# Minibinder replacements against RecX

The target was the regulatory protein RecX from Bacteroidota, possibly a single domain of it.

Target sequence: MKLANWGVEPEKAQTILEHLEDENFLSEKRFAKMYTTSKVNQNKWGKVRIELELMKRNIPEKYISEAINEIDEEKYLKNFNVLVSFKSKESLDLNPLIRKQKIIAFLISKGYEEDYIQQNFHI

Starting binder sequence: MTLEEVERARRRVMQALLAFPDSSGGEGSSSEEAGSNVDVPAAMAAARAMRRWARLTRLLEELRQQ

Modelled complex:
Amino acid sequence: MKLANWGVEPEKAQTILEHLEDENFLSEKRFAKMYTTSKVNQNKWGKVRIELELMKRNIPEKYISEAINEIDEEKYLKNFNVLVSFKSKESLDLNPLIRKQKIIAFLISKGYEEDYIQQNFHI
Amino acid sequence: MTLEEVERARRRVMQALLAFPDSSGGEGSSSEEAGSNVDVPAAMAAARAMRRWARLTRLLEELRQQ
């Protein structure tokens, strides 16, 4: 659609479109950060799940990466350990190998990276 | 692989990951309660797809820097 149909000169139309694109990118950047913080704090999601959900919402990948990189790593680890403890207690009646597999599967379903699980799962 | 081939493969893996059942569902579900009954085979398949996603993402970043 050309803005010229609404009485806007072509040169001014290009400038207006560039400004609208800039405002849209700033809004998407802010949304990515707010969404990420919310899911970490409220749902204890891992980074992979947050990344995929933001991609599903068509957020540019560079803003997704920025939001993920800004996650409070201490909070992220605390969330991880809370989830491990929770699932461990829920599975006490199971064979230890099966319990370990269920805990790992639970963490994957919350979106935690496999290498992060390997590095930080000590139970 | 060319940049276009990597992009196409990566999108395919993303679509597969989004199609995996999440026991907590999407954004509108209470995720803590929904995550207590995990399908282990499905989670392990998702883990394999996550590894492929990570590899393709790294490759894509390398190709874009050239």
């Amino acid at each position: 659609m050309k803005l010229a149909n609404w009485g806007v000169e072509p040169e001014k139309a290009q400038t207006i479109l560039e400004h609208l694109e800039d405002e849209n990118f700033l809004s998407e950047k802010r949304f990515a950060k707010m969404y990420t913080t919310s899911k970490v704090n409220q749902n204890k999601w891992g980074k992979v799940r947050i990344e995929l959900e933001l991609m599903k919402r068509n957020i540019p990948e560079k803003y997704i990466s920025e939001a993920i990189n800004e996650i409070d790593e201490e909070k992220y680890l605390k969330n991880f350990n809370v989830l491990v403890s929770f699932k461990s207690k829920e599975s006490l009646d199971l064979n230890p190998l099966i319990r370990k597999q269920k805990i790992i599967a639970f963490l994957i379903s919350k979106g935690y990276e496999e290498d992060y699980i390997q590095q930080n799962f000590h139970i | 692989m060319t940049l276009e081939e990597v992009e196409r493969a990566r999108r395919r893996v993303m679509q597969a990951l989004l199609a995996f059942p999440d026991s907590s569902g999407g954004e509108g579900s209470s995720s803590e309660e929904a995550g207590s009954n995990v399908d282990v085979p499905a989670a392990m398949a998702a883990a394999r797809a996550m590894r492929r996603w990570a590899r393709l993402t790294r490759l894509l970043e390398e190709l874009r820097q050239q």

All structures and binding outcomes here are computed predictions, with no measured affinities behind them.

1. L18V + G26A reduced predicted binding relative to the starting binder, which remained the current lead. Binder L18, in the first helix, had rested against target L52 and K56, while loop residue G26 only grazed target W45. The mutant could not be placed reliably on RecX, so its contacts were unknown. The shorter valine may have fitted less well, although stiffening the loop with alanine could also have contributed.

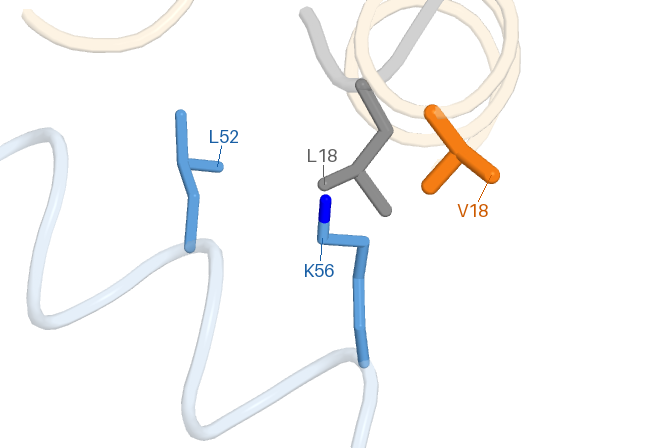
L18V beside target L52 and K56, with the old side chain in gray, the new one in orange and target residues in blue. Each close-up shows one of several predicted models, with close polar atoms joined by dashes; the description keeps to bonds found in a majority of the models.

2. With W53N, predicted affinity fell, and the mutant was dropped. Binder W53, in the second helix, had laid its indole ring against target E51 and M55. No dependable complex emerged with asparagine, whose small polar side chain probably could not cover the same surface.

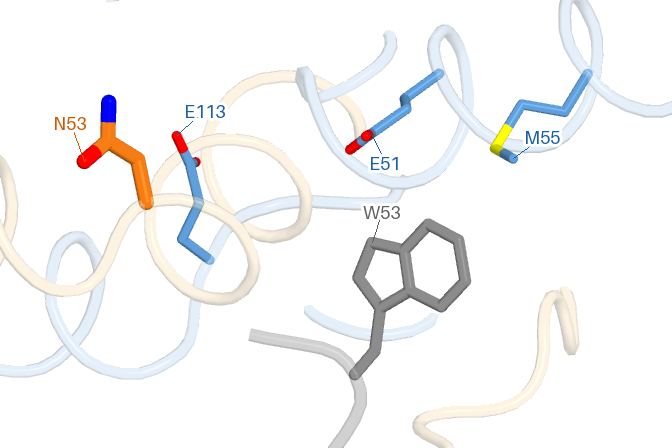
W53N laid onto the earlier pose, with target E51, M55 and E113.

3. W53F scored below the current lead. Phenylalanine kept an aromatic ring at the binder position facing target E51 and M55, yet the binding arrangement became uncertain. Aromatic character alone therefore seemed insufficient, and tryptophan's larger ring or its hydrogen-bonding NH may have mattered.

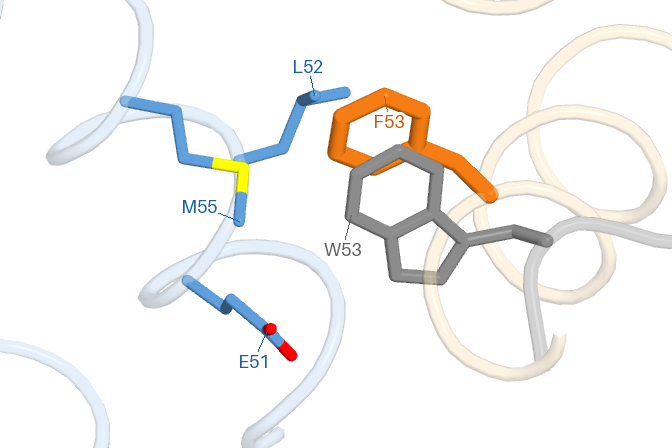
W53F with target E51, L52 and M55.

4. D22L + E27D + R51Y was predicted to diminish binding. Binder D22 had made marginal contact with target R49 and S109, and loop residue E27 had no consistent partner. Binder R51, in the second helix, had lain against target E114 and formed a salt bridge with it. Tyrosine cannot supply that charge, a plausible cause, but the mutant had no reliable placement against which to check the idea.

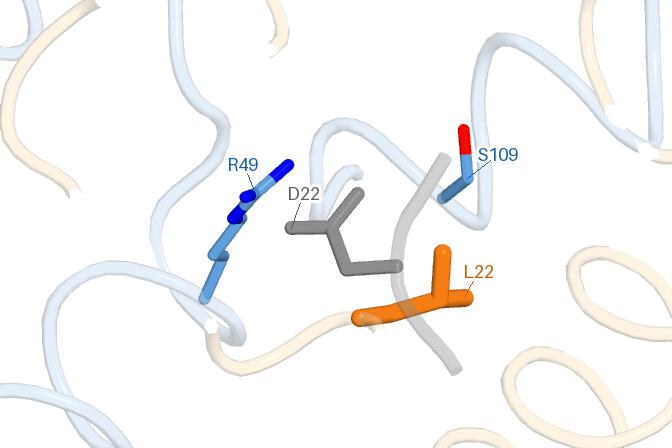
D22L with target R49 and S109.

5. For N37S + V38L + R51S, predicted binding was reduced. In the binder loop, N37 had skimmed target K87 and V38 had sat against target A105 and F106. The modelled complex was too uncertain to interpret. Serine at 51 again removed the charge paired with target E114, although a poor fit of the longer leucine was also possible.

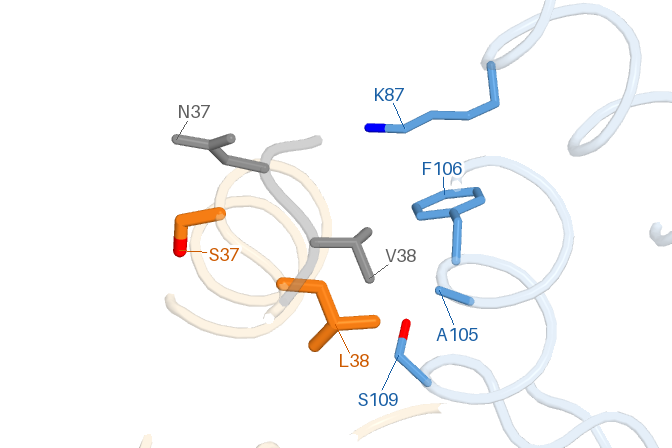
V38L and N37S with target K87, A105, F106 and S109.

6. E27K + R51I was predicted to be deleterious and left the binder without a well-defined position. Binder E27 had held no lasting contact, so suspicion fell mainly on isoleucine, which could offer target E114 a nonpolar surface but no salt bridge. The charge reversal in the loop could not be excluded as a cause.

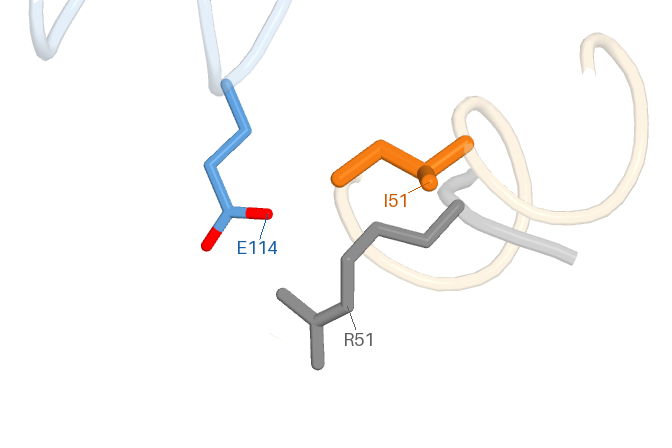
R51I laid onto the earlier pose, with target E114.

7. L17K + R51A lowered predicted affinity. Binder L17 had made a hydrophobic contact with target L52 from the first helix. Lysine brought charge to that nonpolar spot, while alanine removed the side chain that reached target E114. Either could explain why no convincing complex was found.

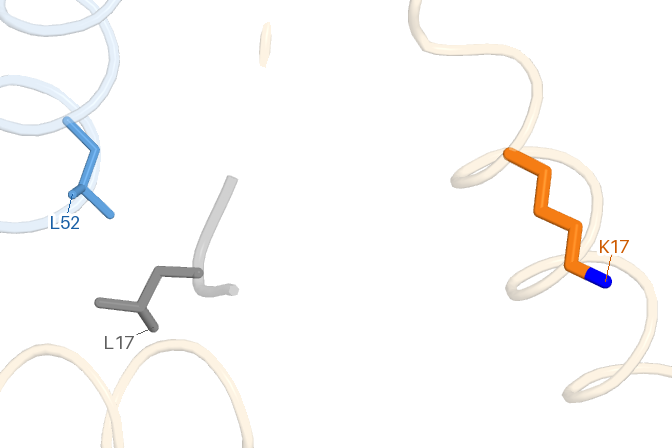
L17K laid onto the earlier pose, with target L52.

8. R10W + E27R + M50F scored below the current lead. Binder R10, in the first helix, had formed a salt bridge with target E61, and M50, in the second, had nestled against target V48 and I108. Tryptophan gave up the charge, and a rigid phenyl ring may have fitted less well than flexible methionine. With the placement unresolved, these effects could not be separated from the loop replacement.

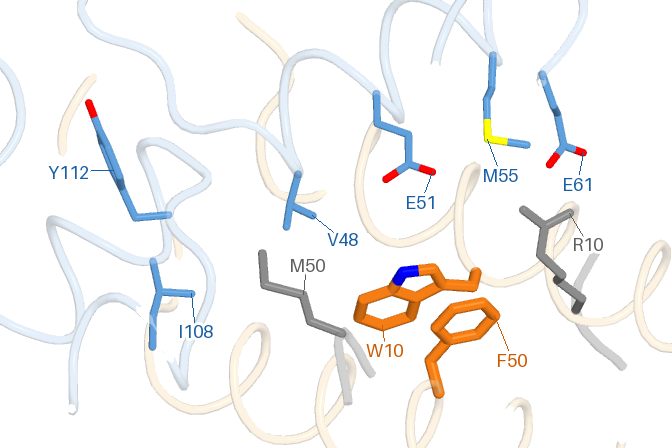
M50F and R10W laid onto the earlier pose, with target V48, E51, M55, E61, I108 and Y112.

9. E27D + E32D + W53Y was predicted to diminish binding. Two acidic side chains in the binder loop were shortened, including E32, which had brushed target Q42, N43 and K110. No trustworthy structure resulted. Since phenylalanine at 53 had already been unfavorable alone, tyrosine's similarly small ring was a likely contributor.

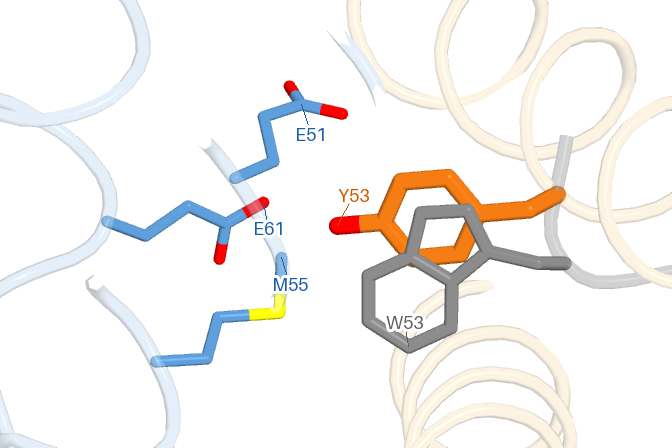
W53Y with target E51, M55 and E61.

10. Under N37I + R51S + W53R, predicted affinity fell. Besides altering a peripheral loop residue, this mutant removed both the binder's salt bridge to target E114 and its indole against target E51 and M55. Arginine at 53 could in principle pair with target E51, but the model settled on no clear arrangement, suggesting that it did not make up for those losses.

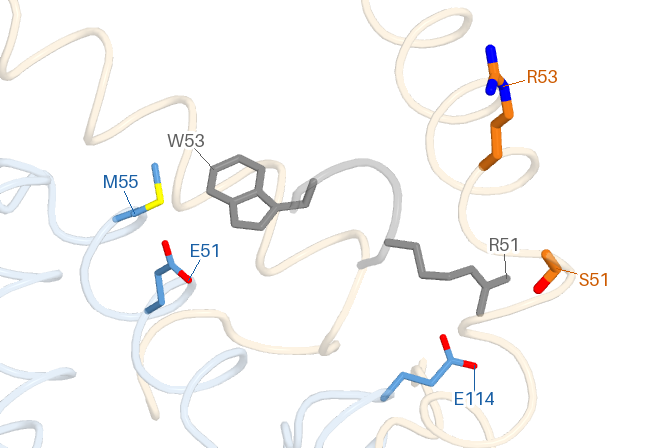
W53R and R51S laid onto the earlier pose, with target E51, M55 and E114.

11. L18I + D22T + A47N reduced predicted binding, so the starting binder was still the current lead. Isoleucine, like valine earlier, branches close to the backbone and may have matched target L52 and K56 less well than leucine. Asparagine added polar bulk where binder A47, in the second helix, had met target I108. Both explanations stayed tentative because the mutant's position was uncertain.

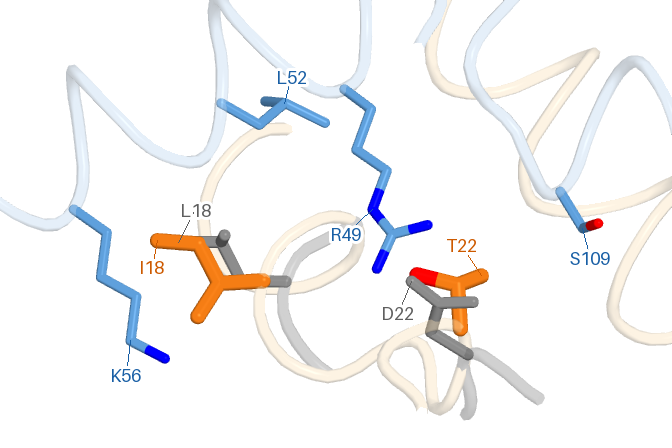
D22T and L18I with target R49, L52, K56 and S109.

12. With D22F + G25Y + E32I, predicted affinity rose, and this mutant became the current lead. Binder F22 lay against target R49, L52 and S109, with a backbone hydrogen bond to R49, where aspartate had made little contact. Binder I32 reached target L83 and F86, whereas Y25 only skimmed target S109. Binder F20, E33 and A34 also gained contacts, while L18 and V38 lost target K56 and F106, respectively. Covering more nonpolar surface probably helped, though no single replacement could be credited.

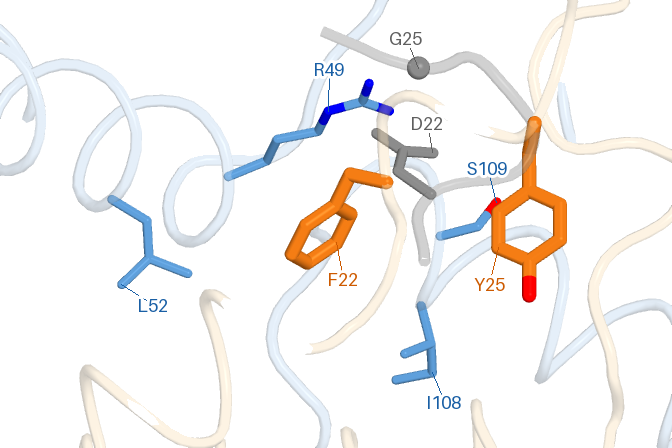
D22F and G25Y with target R49, L52, I108 and S109.

13. S31R + I32V + A34P was predicted to boost binding and was carried forward. The loop contacts did not explain this. Binder R31 gave up serine's interactions with target Q42, N43 and K110, V32 kept target F86 but lost L83, and P34 lost the backbone hydrogen bond to target K110. The binder also shifted, restoring L18 to target K56, bringing F22 to target G111 and adding a backbone hydrogen bond from S23 to target R49. The benefit may have come from that repositioning.

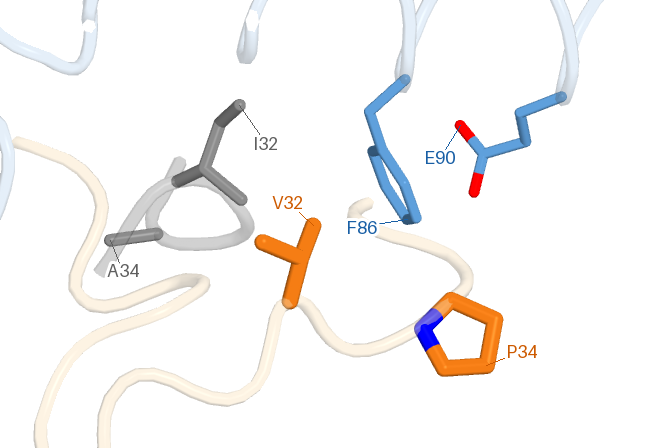
I32V and A34P with target F86 and E90, the old binder laid onto the new pose.

14. P21W improved predicted binding and gave the next lead. Proline, in the binder's first helix, had had no stable contact. Tryptophan settled among target V48, R49, L52, S109 and G111 and hydrogen-bonded to the target backbone at I108 and S109. The binder moved again, and its F22 withdrew from target R49, L52 and S109. The indole apparently suited this site by combining a broad nonpolar face with an NH donor, and removing proline may also have eased the helix.

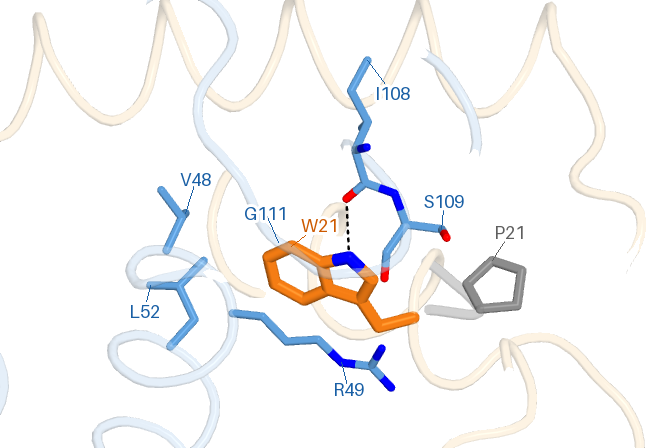
P21W with target V48, R49, L52, I108, S109 and G111.

15. M44L left predicted binding essentially unchanged, and methionine was kept. Binder M44, in the second helix, had touched target A105, whereas leucine found no consistent partner. New contacts from binder V32, G35 and V40 to target F106, E90 and Q101, respectively, may have compensated, or the original contact may have contributed little.

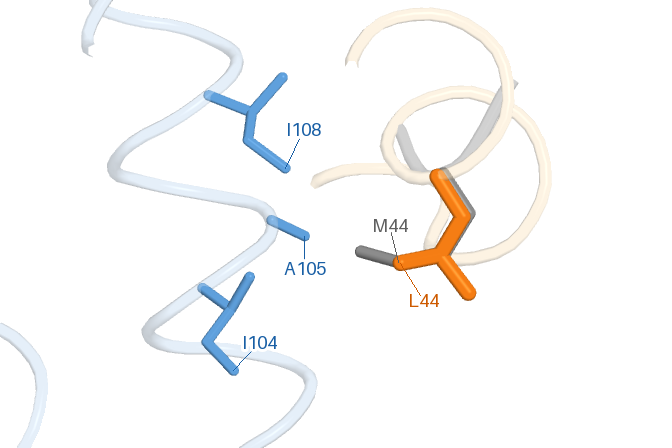
M44L with target I104, A105 and I108.

16. L18E + E33D + A47I scored far below the current lead. Binder E18 formed a salt bridge with target K56 but lost leucine's contacts with target L52 and E53. Binder D33 paired with target K110, and I47 reached target E114 as well as I108. Meanwhile, binder M44 and M50 lost target A105 and G111, respectively. The new salt bridges probably could not offset the lost hydrophobic contact at 18, and isoleucine may have crowded a spot suited to alanine.

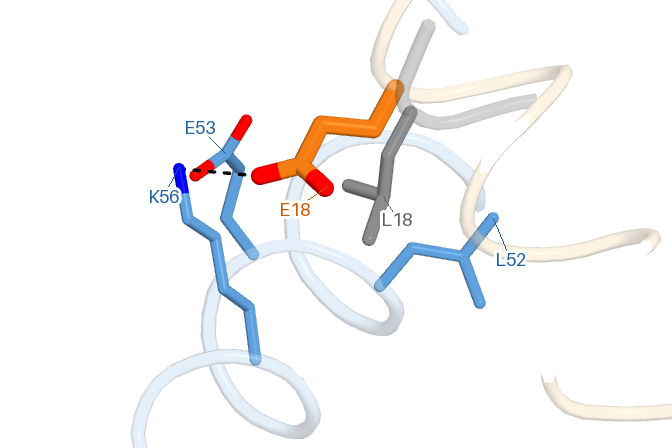
L18E with target L52, E53 and K56.

17. V32I + P34A was predicted to be beneficial and was adopted. Binder V32 had by then only grazed target K110, but the longer isoleucine reached target L83 and F86. Alanine gave up proline's contact with target F86, and the binder backbone at both 32 and 34 hydrogen-bonded to target K110. Binder E27 and S29 also engaged target W45 and N43, although E27 came near the like-charged target E53. This pair undid two replacements from mutant 13, so either their value depended on the pose with W21, or they had not caused that earlier gain.

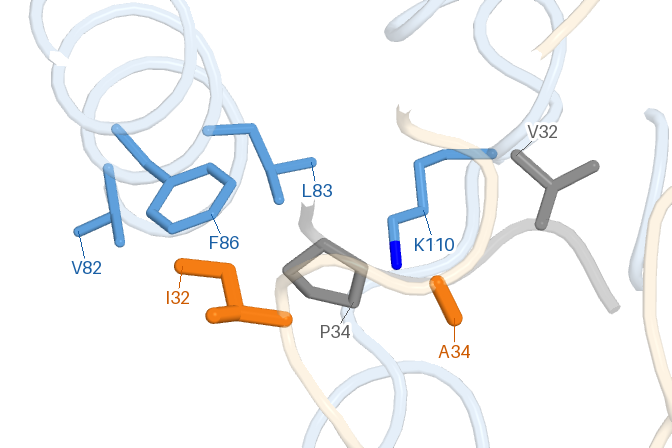
V32I and P34A with target V82, L83, F86 and K110, the old binder laid onto the new pose.

18. A46P made predicted affinity fall sharply and was discarded. Both residues only brushed target I108, but proline lacks the backbone NH needed within a helix and may have distorted the binder's second helix. Consistent with a wider disturbance, binder F20 lost target I108, V38 lost target A105, and G35 lost its backbone hydrogen bond to target S109.

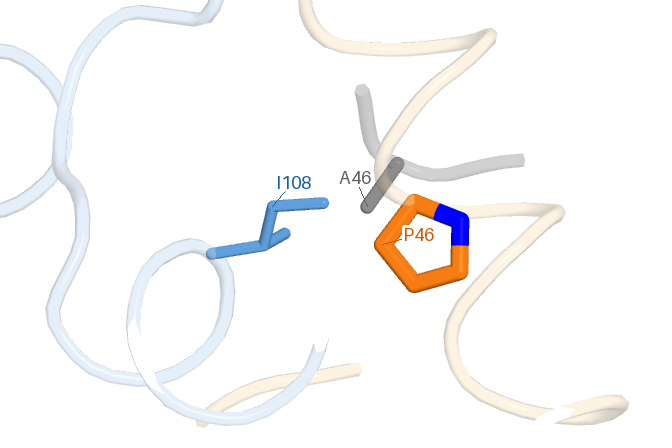
A46P with target I108.

The best design was mutant 17, which carried P21W + D22F + G25Y + S31R + E32I relative to the starting binder. It scored far above the start, and its interface was modelled with confidence.

Final binder sequence: MTLEEVERARRRVMQALLAFWFSSYGEGSSRIEAGSNVDVPAAMAAARAMRRWARLTRLLEELRQQ

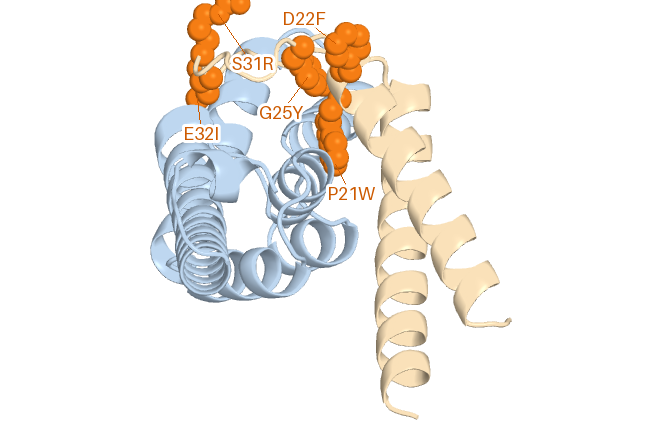
The final complex, with the target in pale blue, the binder in pale orange and side chains that differ from the start as orange spheres.

Overall, the predictions favored broad nonpolar coverage around target V48, L52, M55 and I108, supplied by binder M14, L17, L18, F20, W21, M50 and W53. The two tryptophans had the clearest support from single replacements. W21 filled the site between target R49 and S109, and W53 covered target E51, L52 and M55 while hydrogen-bonding to E51. Leucine was preferred at binder 18, and small alanines at 43 and 47 sat against target I108.

In the binder loop, the predictions favored isoleucine at 32 against target L83 and F86, together with alanine at 34 and backbone hydrogen bonds to target K110. Binder Y25 covered target R49 and S109, and S36 hydrogen-bonded to target K87 and E90. Binder F22 and R31 arrived in favorable combinations but had no firm final contacts, so their own value was unclear. Binder R10 and R51 supplied positive charges to target E61 and E114. Every mutant lacking either had reduced predicted binding, although each also carried other replacements.

The predictions argued against smaller rings or polar substitutes at binder 53 and against proline at 46. Less directly, they disfavored charge at 17 or 18, branching near the backbone at 18, and extra bulk at 47. Added salt bridges did not rescue a mutant that had lost nonpolar contacts.